User: Which surface does this nanobody cover on its target, a formyltransferase family protein from Aliarcobacter skirrowii?

Target: MKKIEDNMLKTFPNKIINTHPAILPSIYGGAGMYGHFVHEAVVKNGEKKSGVTIHYVNENYDEGEKILIKELELSSNETVKTLENRIKELEKVAIVEAFKRVLES

Starting nanobody: QVQLVESGGGVVQAGGSLRLSCAASGSTFNGDYMAWYRQAPGNVRRLVAAIIEISDYTNYEDSVRGRFTISRDNAENTVSLQMNSLKPEDTAIYYCNVFRGIGGGWILLGSWGQGTQVTVSS

A model of the two together, with the target as the first chain:
């Protein structure tokens, strides 16, 4: 895994992009913050907002240059499942806009 | 390294139709993002339509919504752009490009090709 990732970074410099299901920088990035664990933490902590962050990948996954951040506000009755679904839909929109910026620049 | 080849362009009168095709070799479209861009003379290349294969999500520039349809053929490893009700302002060189999905991330695989010219006469 690590060896393959290192080879990809050397083979595709500045061509690897990550989508993260939270607003970054924040405590919702880094080790252990992936998938539904992000949404569990956001809801448990009583956050008012969440989102999607799209960024280039460098040596440190969540520290590459940001391409865009899309935010949404949690509803008063937000659950982990509803938030996860809303973030997945937001990811689709965010990906298209991010790739538009990357390919148009 | 994905080699992308655009085809299907030509000259057509306003109100006509064309179908563009983009072939990708050496790669599958599993989880891929495919997009069509266009560049009119003197302008930057701009997004026209995009599709994310795994979710069947599509997105269109406002000026082409309802007239253009992006679609995929996984068996032929191609993506197409059906262009109906063409207008002179659709005149441009059309290009495609691809990102490969890699488990939460994406890799830009394609280099811009030569494109395919679409010319719409009034």
């Amino acid at each position: 895994m690590k060896k393959i990732e290192d080879n990809m970074l050397k083979t595709f410099p500045n061509k690897i992009i990550n989508t993260h299901p939270a607003i970054l920088p924040s405590i919702y990035g880094g080790a252990g913050m992936y998938g539904h664990f992000v949404h569990e933490a956001v809801v448990k902590n009583g956050e008012k907002k969440s989102g999607v962050t799209i960024h280039y990948v460098n040596e440190n996954y969540d520290e590459g240059e940001k391409i865009l951040i899309k935010e949404l506000e949690l509803s008063s009755n937000e659950t982990v499942k509803t938030l996860e679904n809303r973030i997945k839909e937001l990811e689709k929109v965010a990906i298209v806009e991010a790739f538009k910026r990357v390919l148009e620049s | 390294q994905v080699q992308l080849v655009e085809s299907g362009g030509g000259v057509v009168q306003a109100g006509g139709s064309l179908r563009l095709s983009c072939a990708a070799s050496g790669s599958t479209f599993n989880g891929d993002y495919m997009a069509w861009y266009r560049q009119a003379p003197g302008n930057v290349r701009r997004l026209v339509a995009a599709i994310i294969e795994i979710s069947d999500y599509t997105n269109y520039e406002d000026s082409v919504r309802g007239r253009f349809t992006i679609s995929r053929d996984n068996a032929e490893n191609t993506v197409s752009l059906q262009m109906n009700s063409l207008k002179p302002e659709d005149t441009a060189i059309y290009y495609c490009n691809v990102f490969r999905g890699i488990g939460g991330g994406w890799i830009l695989l394609g280099s811009w090709g030569q494109g395919t010219q679409v010319t719409v006469s009034s």

Model: It covers a largely hydrophobic helix face, from target Lys92 to Glu104, and the neighbouring stretch from Lys15 to Thr19, mostly strand. The binder's CDR1, CDR2 and framework lie against the helix, while CDR3 also pairs with the strand through backbone hydrogen bonds. Numbering is sequential along each chain, not by an antibody scheme. Every structure and binding outcome here is computed, with nothing measured.

User: What happens with arginine in place of the binder's Tyr33?

Model: Predicted affinity is far lower. This CDR1 tyrosine rests on target Val96 and Phe99, and with arginine the binder cannot be placed reliably. Burying a charge on that hydrophobic patch is probably costly.

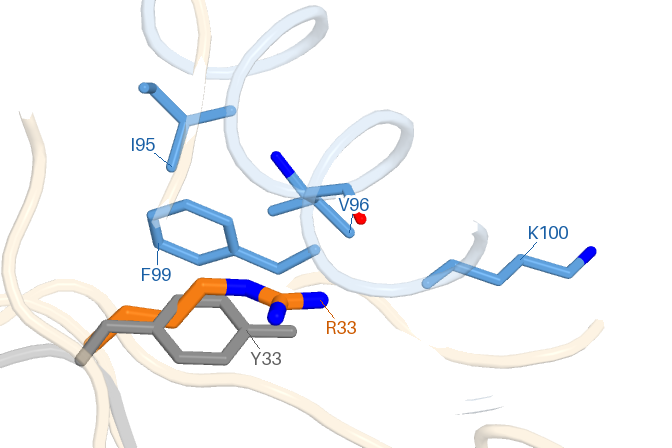
Arginine (orange) in place of Tyr33 (gray), laid onto the earlier pose, with target Ile95, Val96, Phe99 and Lys100 in blue. Throughout, dashed lines are the polar contacts of just the one model drawn; only those that persist from model to model count as bonds in the text.

User: And valine in place of Tyr33?

Model: The modelled interface deteriorates, so the starting design remains the incumbent. The pose is again uncertain. Valine is hydrophobic, but may be too short to replace the ring.

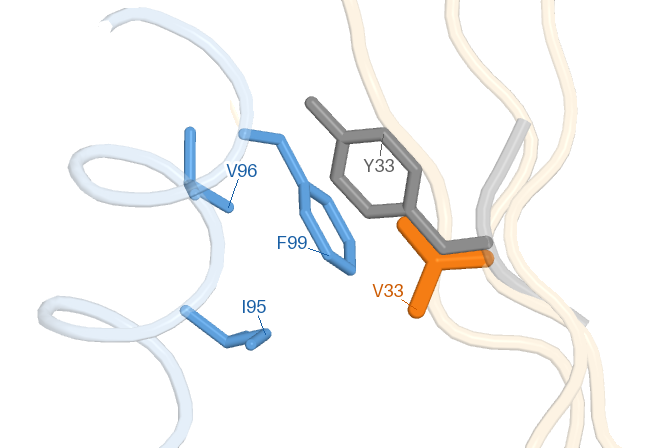
Valine in place of Tyr33, with target Ile95, Val96 and Phe99.

User: What about serine in place of Gly105, in CDR3?

Model: Predicted affinity is higher, and this candidate becomes the incumbent. Glycine only grazes target Ile17 and Asn18, whereas serine sits against Ile4 and hydrogen-bonds to Asn18, apparently filling vacant space. Binder Ile52 also gains target Lys92, while binder Ile102 leaves Met8.

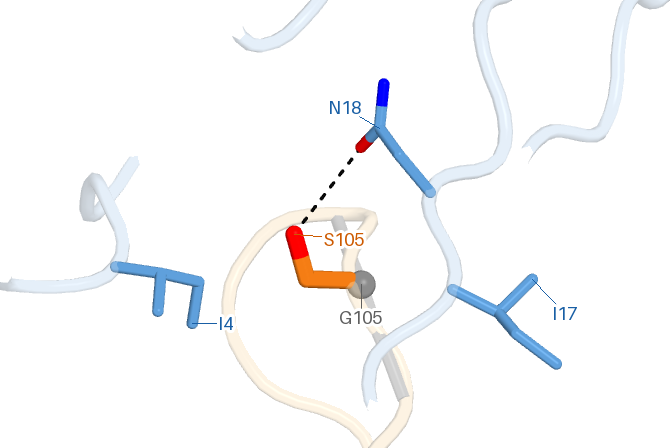
Serine in place of Gly105, with target Ile4, Ile17 and Asn18.

User: Serine in place of Ile107?

Model: The modelled interface deteriorates. This CDR3 isoleucine lightly touches target Met8, Lys15 and Ile16, and serine misses Met8. Binder Tyr33 also loses target Ile95. Reduced hydrophobic cover may outweigh a new salt bridge from binder Arg46 to target Glu104.

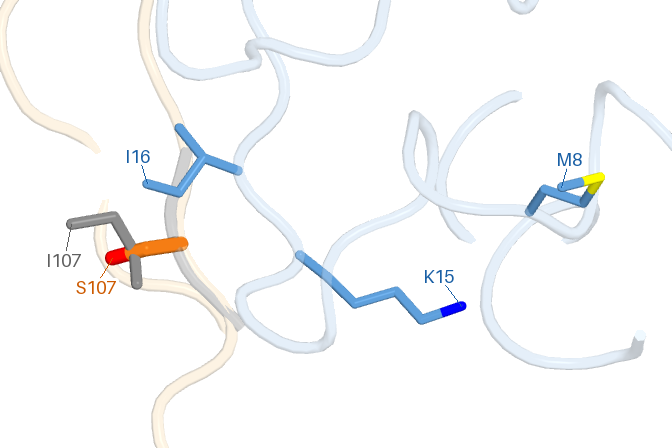
Serine in place of Ile107, with target Met8, Lys15 and Ile16.

User: How does leucine in place of the binder's Phe99 fare?

Model: Predicted affinity is about the same, and the incumbent stays. The CDR3 ring meets target Ile17, Phe99 and Leu103. Leucine keeps only target Phe99, so a smaller hydrophobic group seems tolerable.

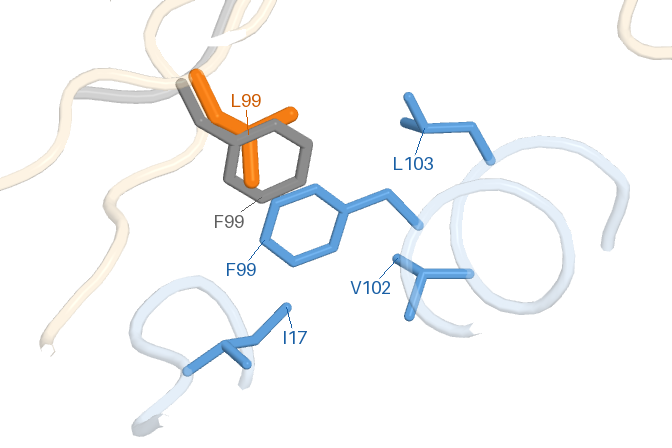
Leucine in place of binder Phe99, with target Ile17, Phe99, Val102 and Leu103.

User: Glutamate in place of Leu108?

Model: This lowers predicted affinity. The CDR3 backbone bond to target Lys15 survives, but the side chain trades Leu103 for Lys15. Binder Tyr33 also loses target Ile95 and Val96, and binder Ile52 loses Lys92. The nearby lysine apparently cannot make up for the lost packing.

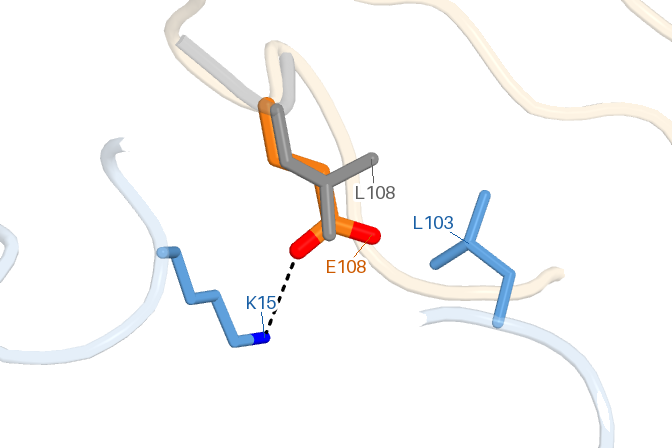
Glutamate in place of Leu108, with target Lys15 and Leu103.

User: What does valine in place of Tyr33 do now that Ser105 is present?

Model: Again the modelled interface deteriorates. Tyrosine spans target Ile95, Val96 and Phe99, while valine reaches only Phe99, which supports the idea that size matters here.

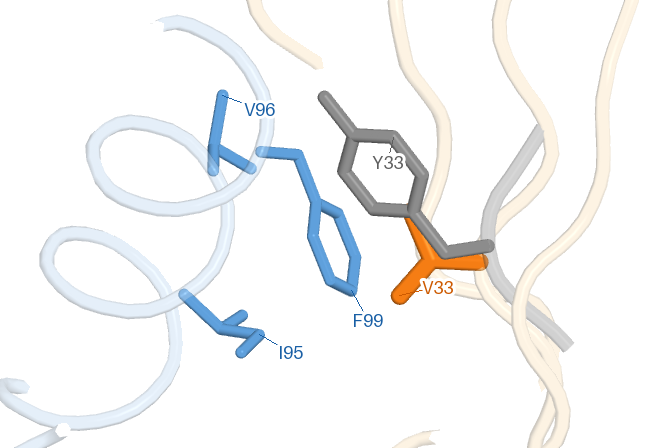
Valine in place of Tyr33, beside target Ile95, Val96 and Phe99.

User: Leucine in place of Gly104?

Model: The modelled interface holds steady, and the change is not kept. Both residues hydrogen-bond to target Thr19 through the CDR3 backbone, and leucine's side chain adds no contact.

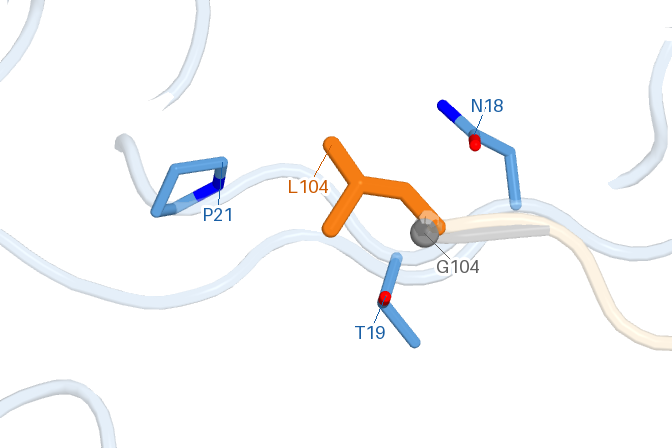
Leucine in place of Gly104, with target Asn18, Thr19 and Pro21.

User: In CDR2, what about glutamate in place of Ser55?

Model: Predicted affinity hardly moves, so serine stays. Serine lies against target Lys92. Glutamate forms a salt bridge with it but also approaches target Glu89, so attraction and repulsion may cancel. Binder Tyr33 and Ile52 lose some packing too.

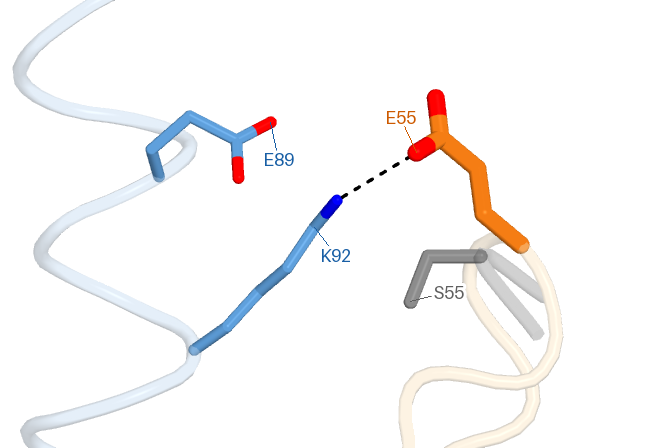
Glutamate in place of Ser55, with target Glu89 and Lys92.

User: And leucine in place of both Ser55 and Ser105?

Model: The modelled interface improves, making this candidate the incumbent. Leu55 stays against target Lys92 and adds a hydrogen bond to it from its backbone. Leu105 gives up serine's hydrogen bond but nestles against target Ile4 and Asn18. Elsewhere, binder Tyr37 loses its bond to the backbone of target Phe99, and binder Ile52 leaves Lys92. Extra nonpolar bulk plausibly helps, though neither change can be credited alone.

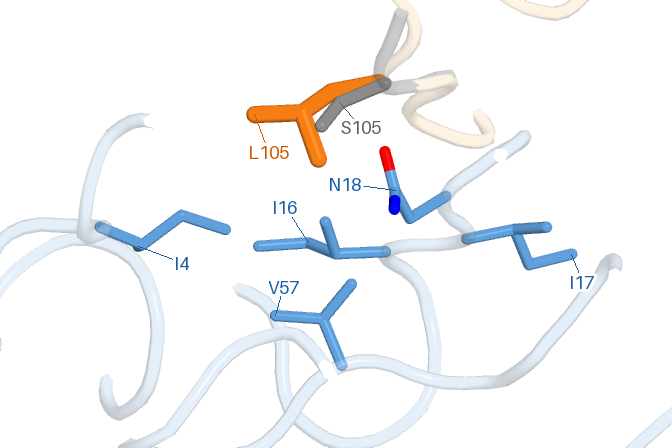
Leucine in place of Ser105, with target Ile4, Ile16, Ile17, Asn18 and Val57.

User: Phenylalanine in place of both Tyr33 and Tyr57?

Model: Predicted affinity is lower. Ring 33 still covers target Ile95, Val96 and Phe99, and ring 57, in CDR2, still covers Lys92 and Val96, so the contacts offer no explanation. Either hydroxyl, or both, may matter.

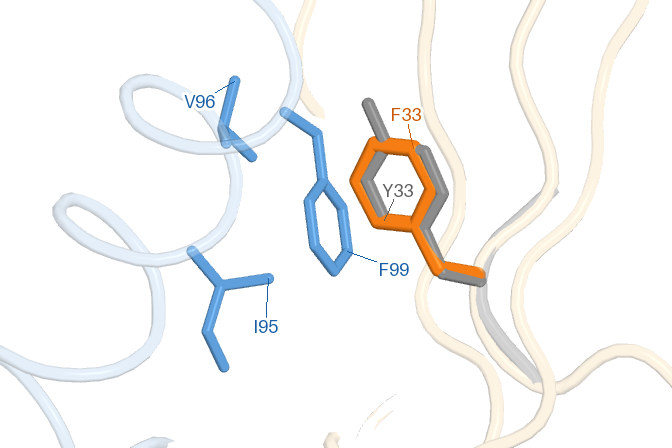
Phenylalanine in place of Tyr33, with target Ile95, Val96 and Phe99.

User: Serine in place of Ile54?

Model: This candidate has higher predicted affinity and takes over as incumbent. Neither residue at this CDR2 position steadily touches the target. Binder Trp106 gains packing against target Ile17, while binder Leu55 loses its hydrogen bond to Lys92 and binder Leu108 leaves Leu103. These shifts don't clearly explain the gain, which may be indirect.

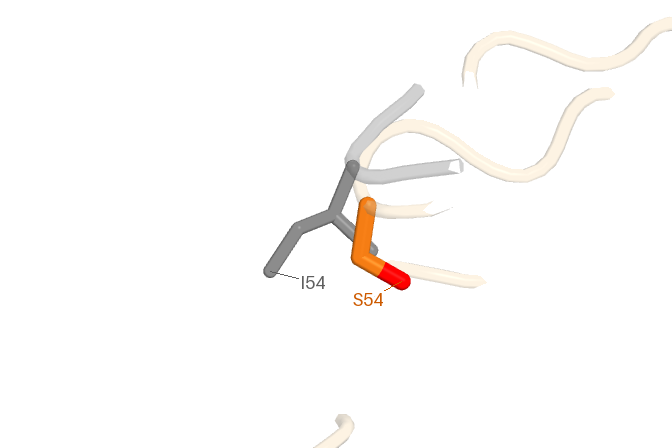
Serine in place of Ile54, with no target residue near enough to draw.

User: Arginine in place of Tyr57?

Model: The modelled interface deteriorates. Arginine keeps tyrosine's contacts with target Lys92 and Val96 and adds a hydrogen bond to the Lys92 backbone, but binder Ile52 loses target Ile95. A positive charge may suit this spot beside a lysine less than a ring does.

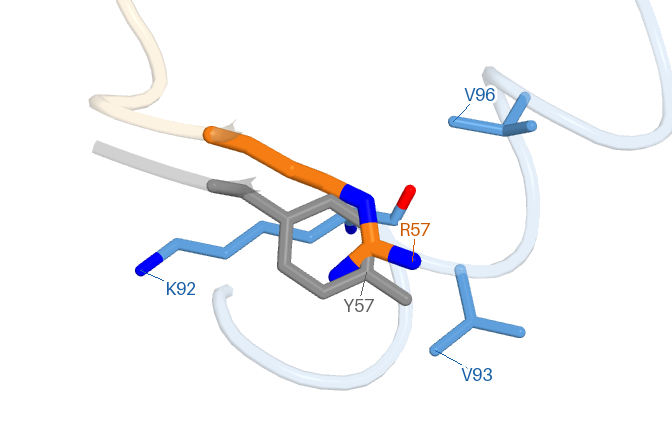
Arginine in place of Tyr57, with target Lys92, Val93 and Val96.

User: What comes of glutamine in place of Arg100, in CDR3?

Model: Predicted affinity stays level, and the incumbent stands. Neither residue makes a lasting target contact, though binder Leu108 regains target Leu103.

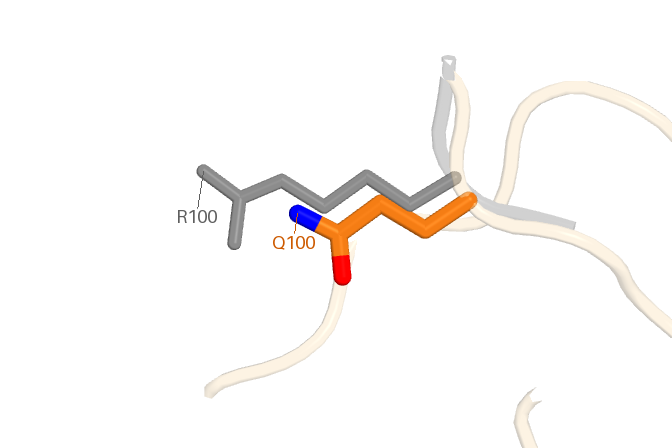
Glutamine in place of Arg100, with no target residue near enough to draw.

User: Proline in place of Gly110?

Model: The modelled interface is no better or worse, so glycine stays. It has no steady partner, and proline only brushes target Lys15. Binder Arg46 gains a salt bridge to target Glu104, and within CDR3, Leu108 replaces Phe99 against target Ile17.

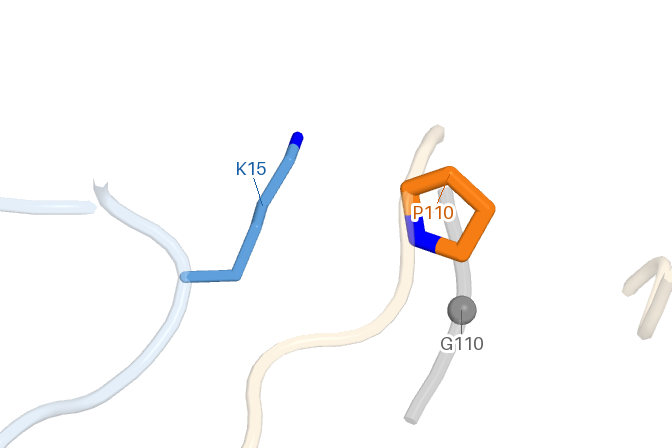
Proline in place of Gly110, with target Lys15.

User: How about glutamate in place of Leu55, with isoleucine in place of Thr58?

Model: Predicted affinity is similar, and neither change carries forward. Glutamate leans on target Lys92 as leucine does, while binder position 58 has no steady contact either way.

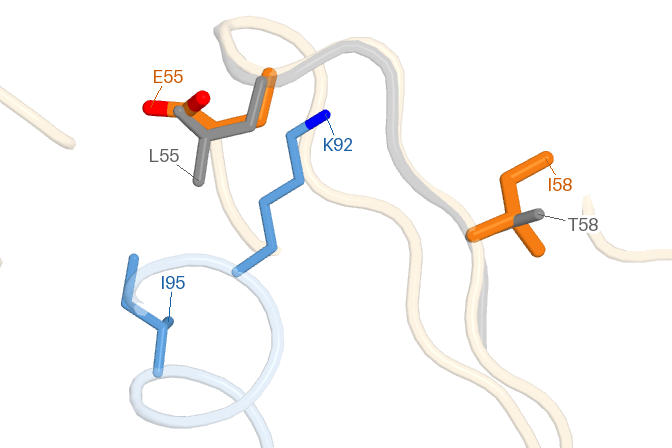
Glutamate in place of Leu55 and isoleucine in place of Thr58, with target Lys92 and Ile95.

User: Serine in place of Glu53?

Model: The modelled interface is essentially unchanged, and the incumbent remains. Neither side chain at this CDR2 position engages the target consistently, which may be why the charge is dispensable.

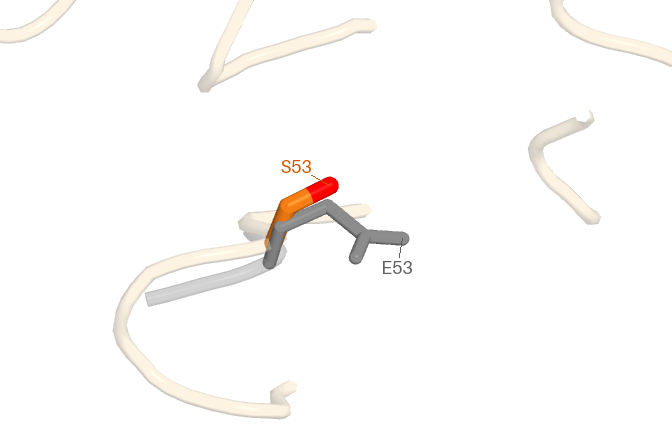
Serine in place of Glu53, with no target residue near enough to draw.

User: Aspartate in place of Gly104?

Model: Predicted affinity is much the same, so glycine is retained. The bond to target Thr19 persists, as it joins backbone to backbone.

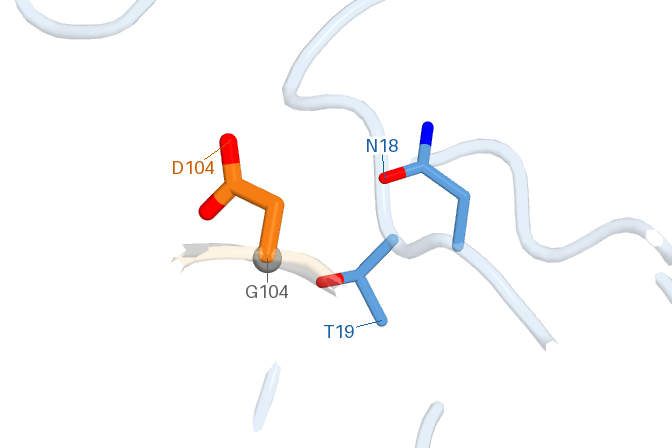
Aspartate in place of Gly104, with target Asn18 and Thr19.

User: And glutamate in place of Gly104?

Model: The modelled interface is on a par with the incumbent's, and the change is not kept. Glutamate preserves the backbone pairing with target Thr19, adds hydrogen bonds to Asn18, Thr19 and His20, and lies against His20. Binder Leu108 regains target Leu103, while binder Trp106 loses packing against Ile17. The new polar bonds may only repay the cost of shedding water.

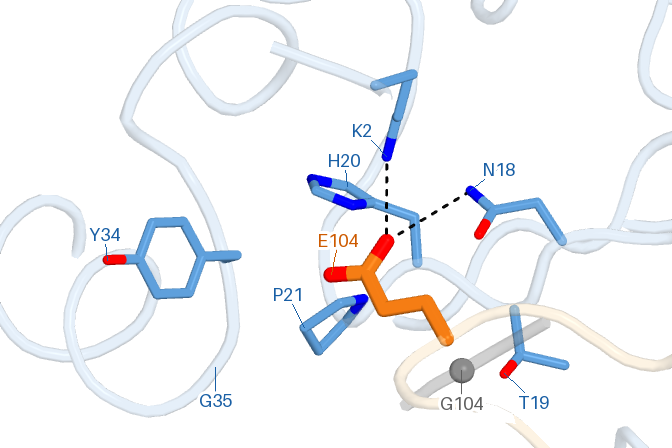
Glutamate in place of Gly104, with target residues including Asn18, Thr19 and His20.

User: Which design comes out best overall?

Model: The one with serine in place of Ile54 and leucine in place of both Ser55 and Gly105. Its predicted affinity is far higher than the starting design's, and its interface is modelled with moderate confidence.

Final nanobody: QVQLVESGGGVVQAGGSLRLSCAASGSTFNGDYMAWYRQAPGNVRRLVAAIIESLDYTNYEDSVRGRFTISRDNAENTVSLQMNSLKPEDTAIYYCNVFRGIGGLWILLGSWGQGTQVTVSS

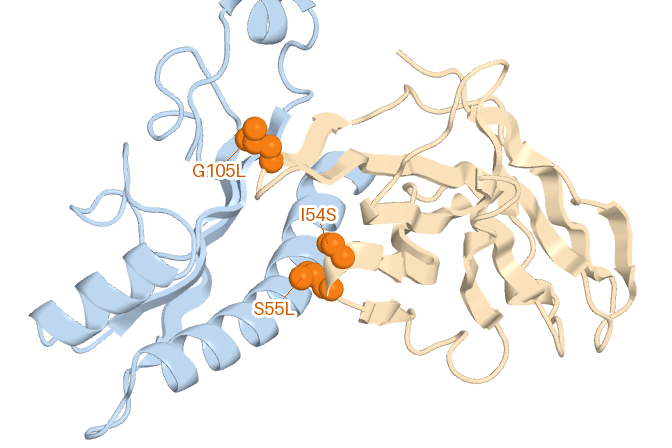
The whole final complex, with the target pale blue, the binder pale orange and the changed side chains as orange spheres.

User: So what does this target want from a binder?

Model: Along the target helix, the predictions favor broad aromatic and hydrophobic cover. Binder Tyr33 meets target Phe99, binder Tyr57 meets Lys92 and Val96, and binder Ile52 meets Ile95. The binder's Tyr37, Phe99 and Trp112 gather around target Leu103, though of these only Phe99 is varied, and it tolerates leucine.

Along the strand, they favor backbone pairing from binder positions 104, 106 and 108 to target Thr19, Ile17 and Lys15. They also favor hydrophobic residues at 107 and 108, and a side chain at 105 that reaches target Ile4 and Asn18. Serine is preferred to isoleucine at binder position 54 for unclear reasons, while 55 and 104 accept varied chemistry.

The changes to avoid, by these predictions, are arginine or valine at binder position 33, arginine at 57, removing both of those tyrosines' hydroxyls together, serine at 107 and glutamate at 108. An added salt bridge or hydrogen bond does not by itself ensure higher predicted affinity.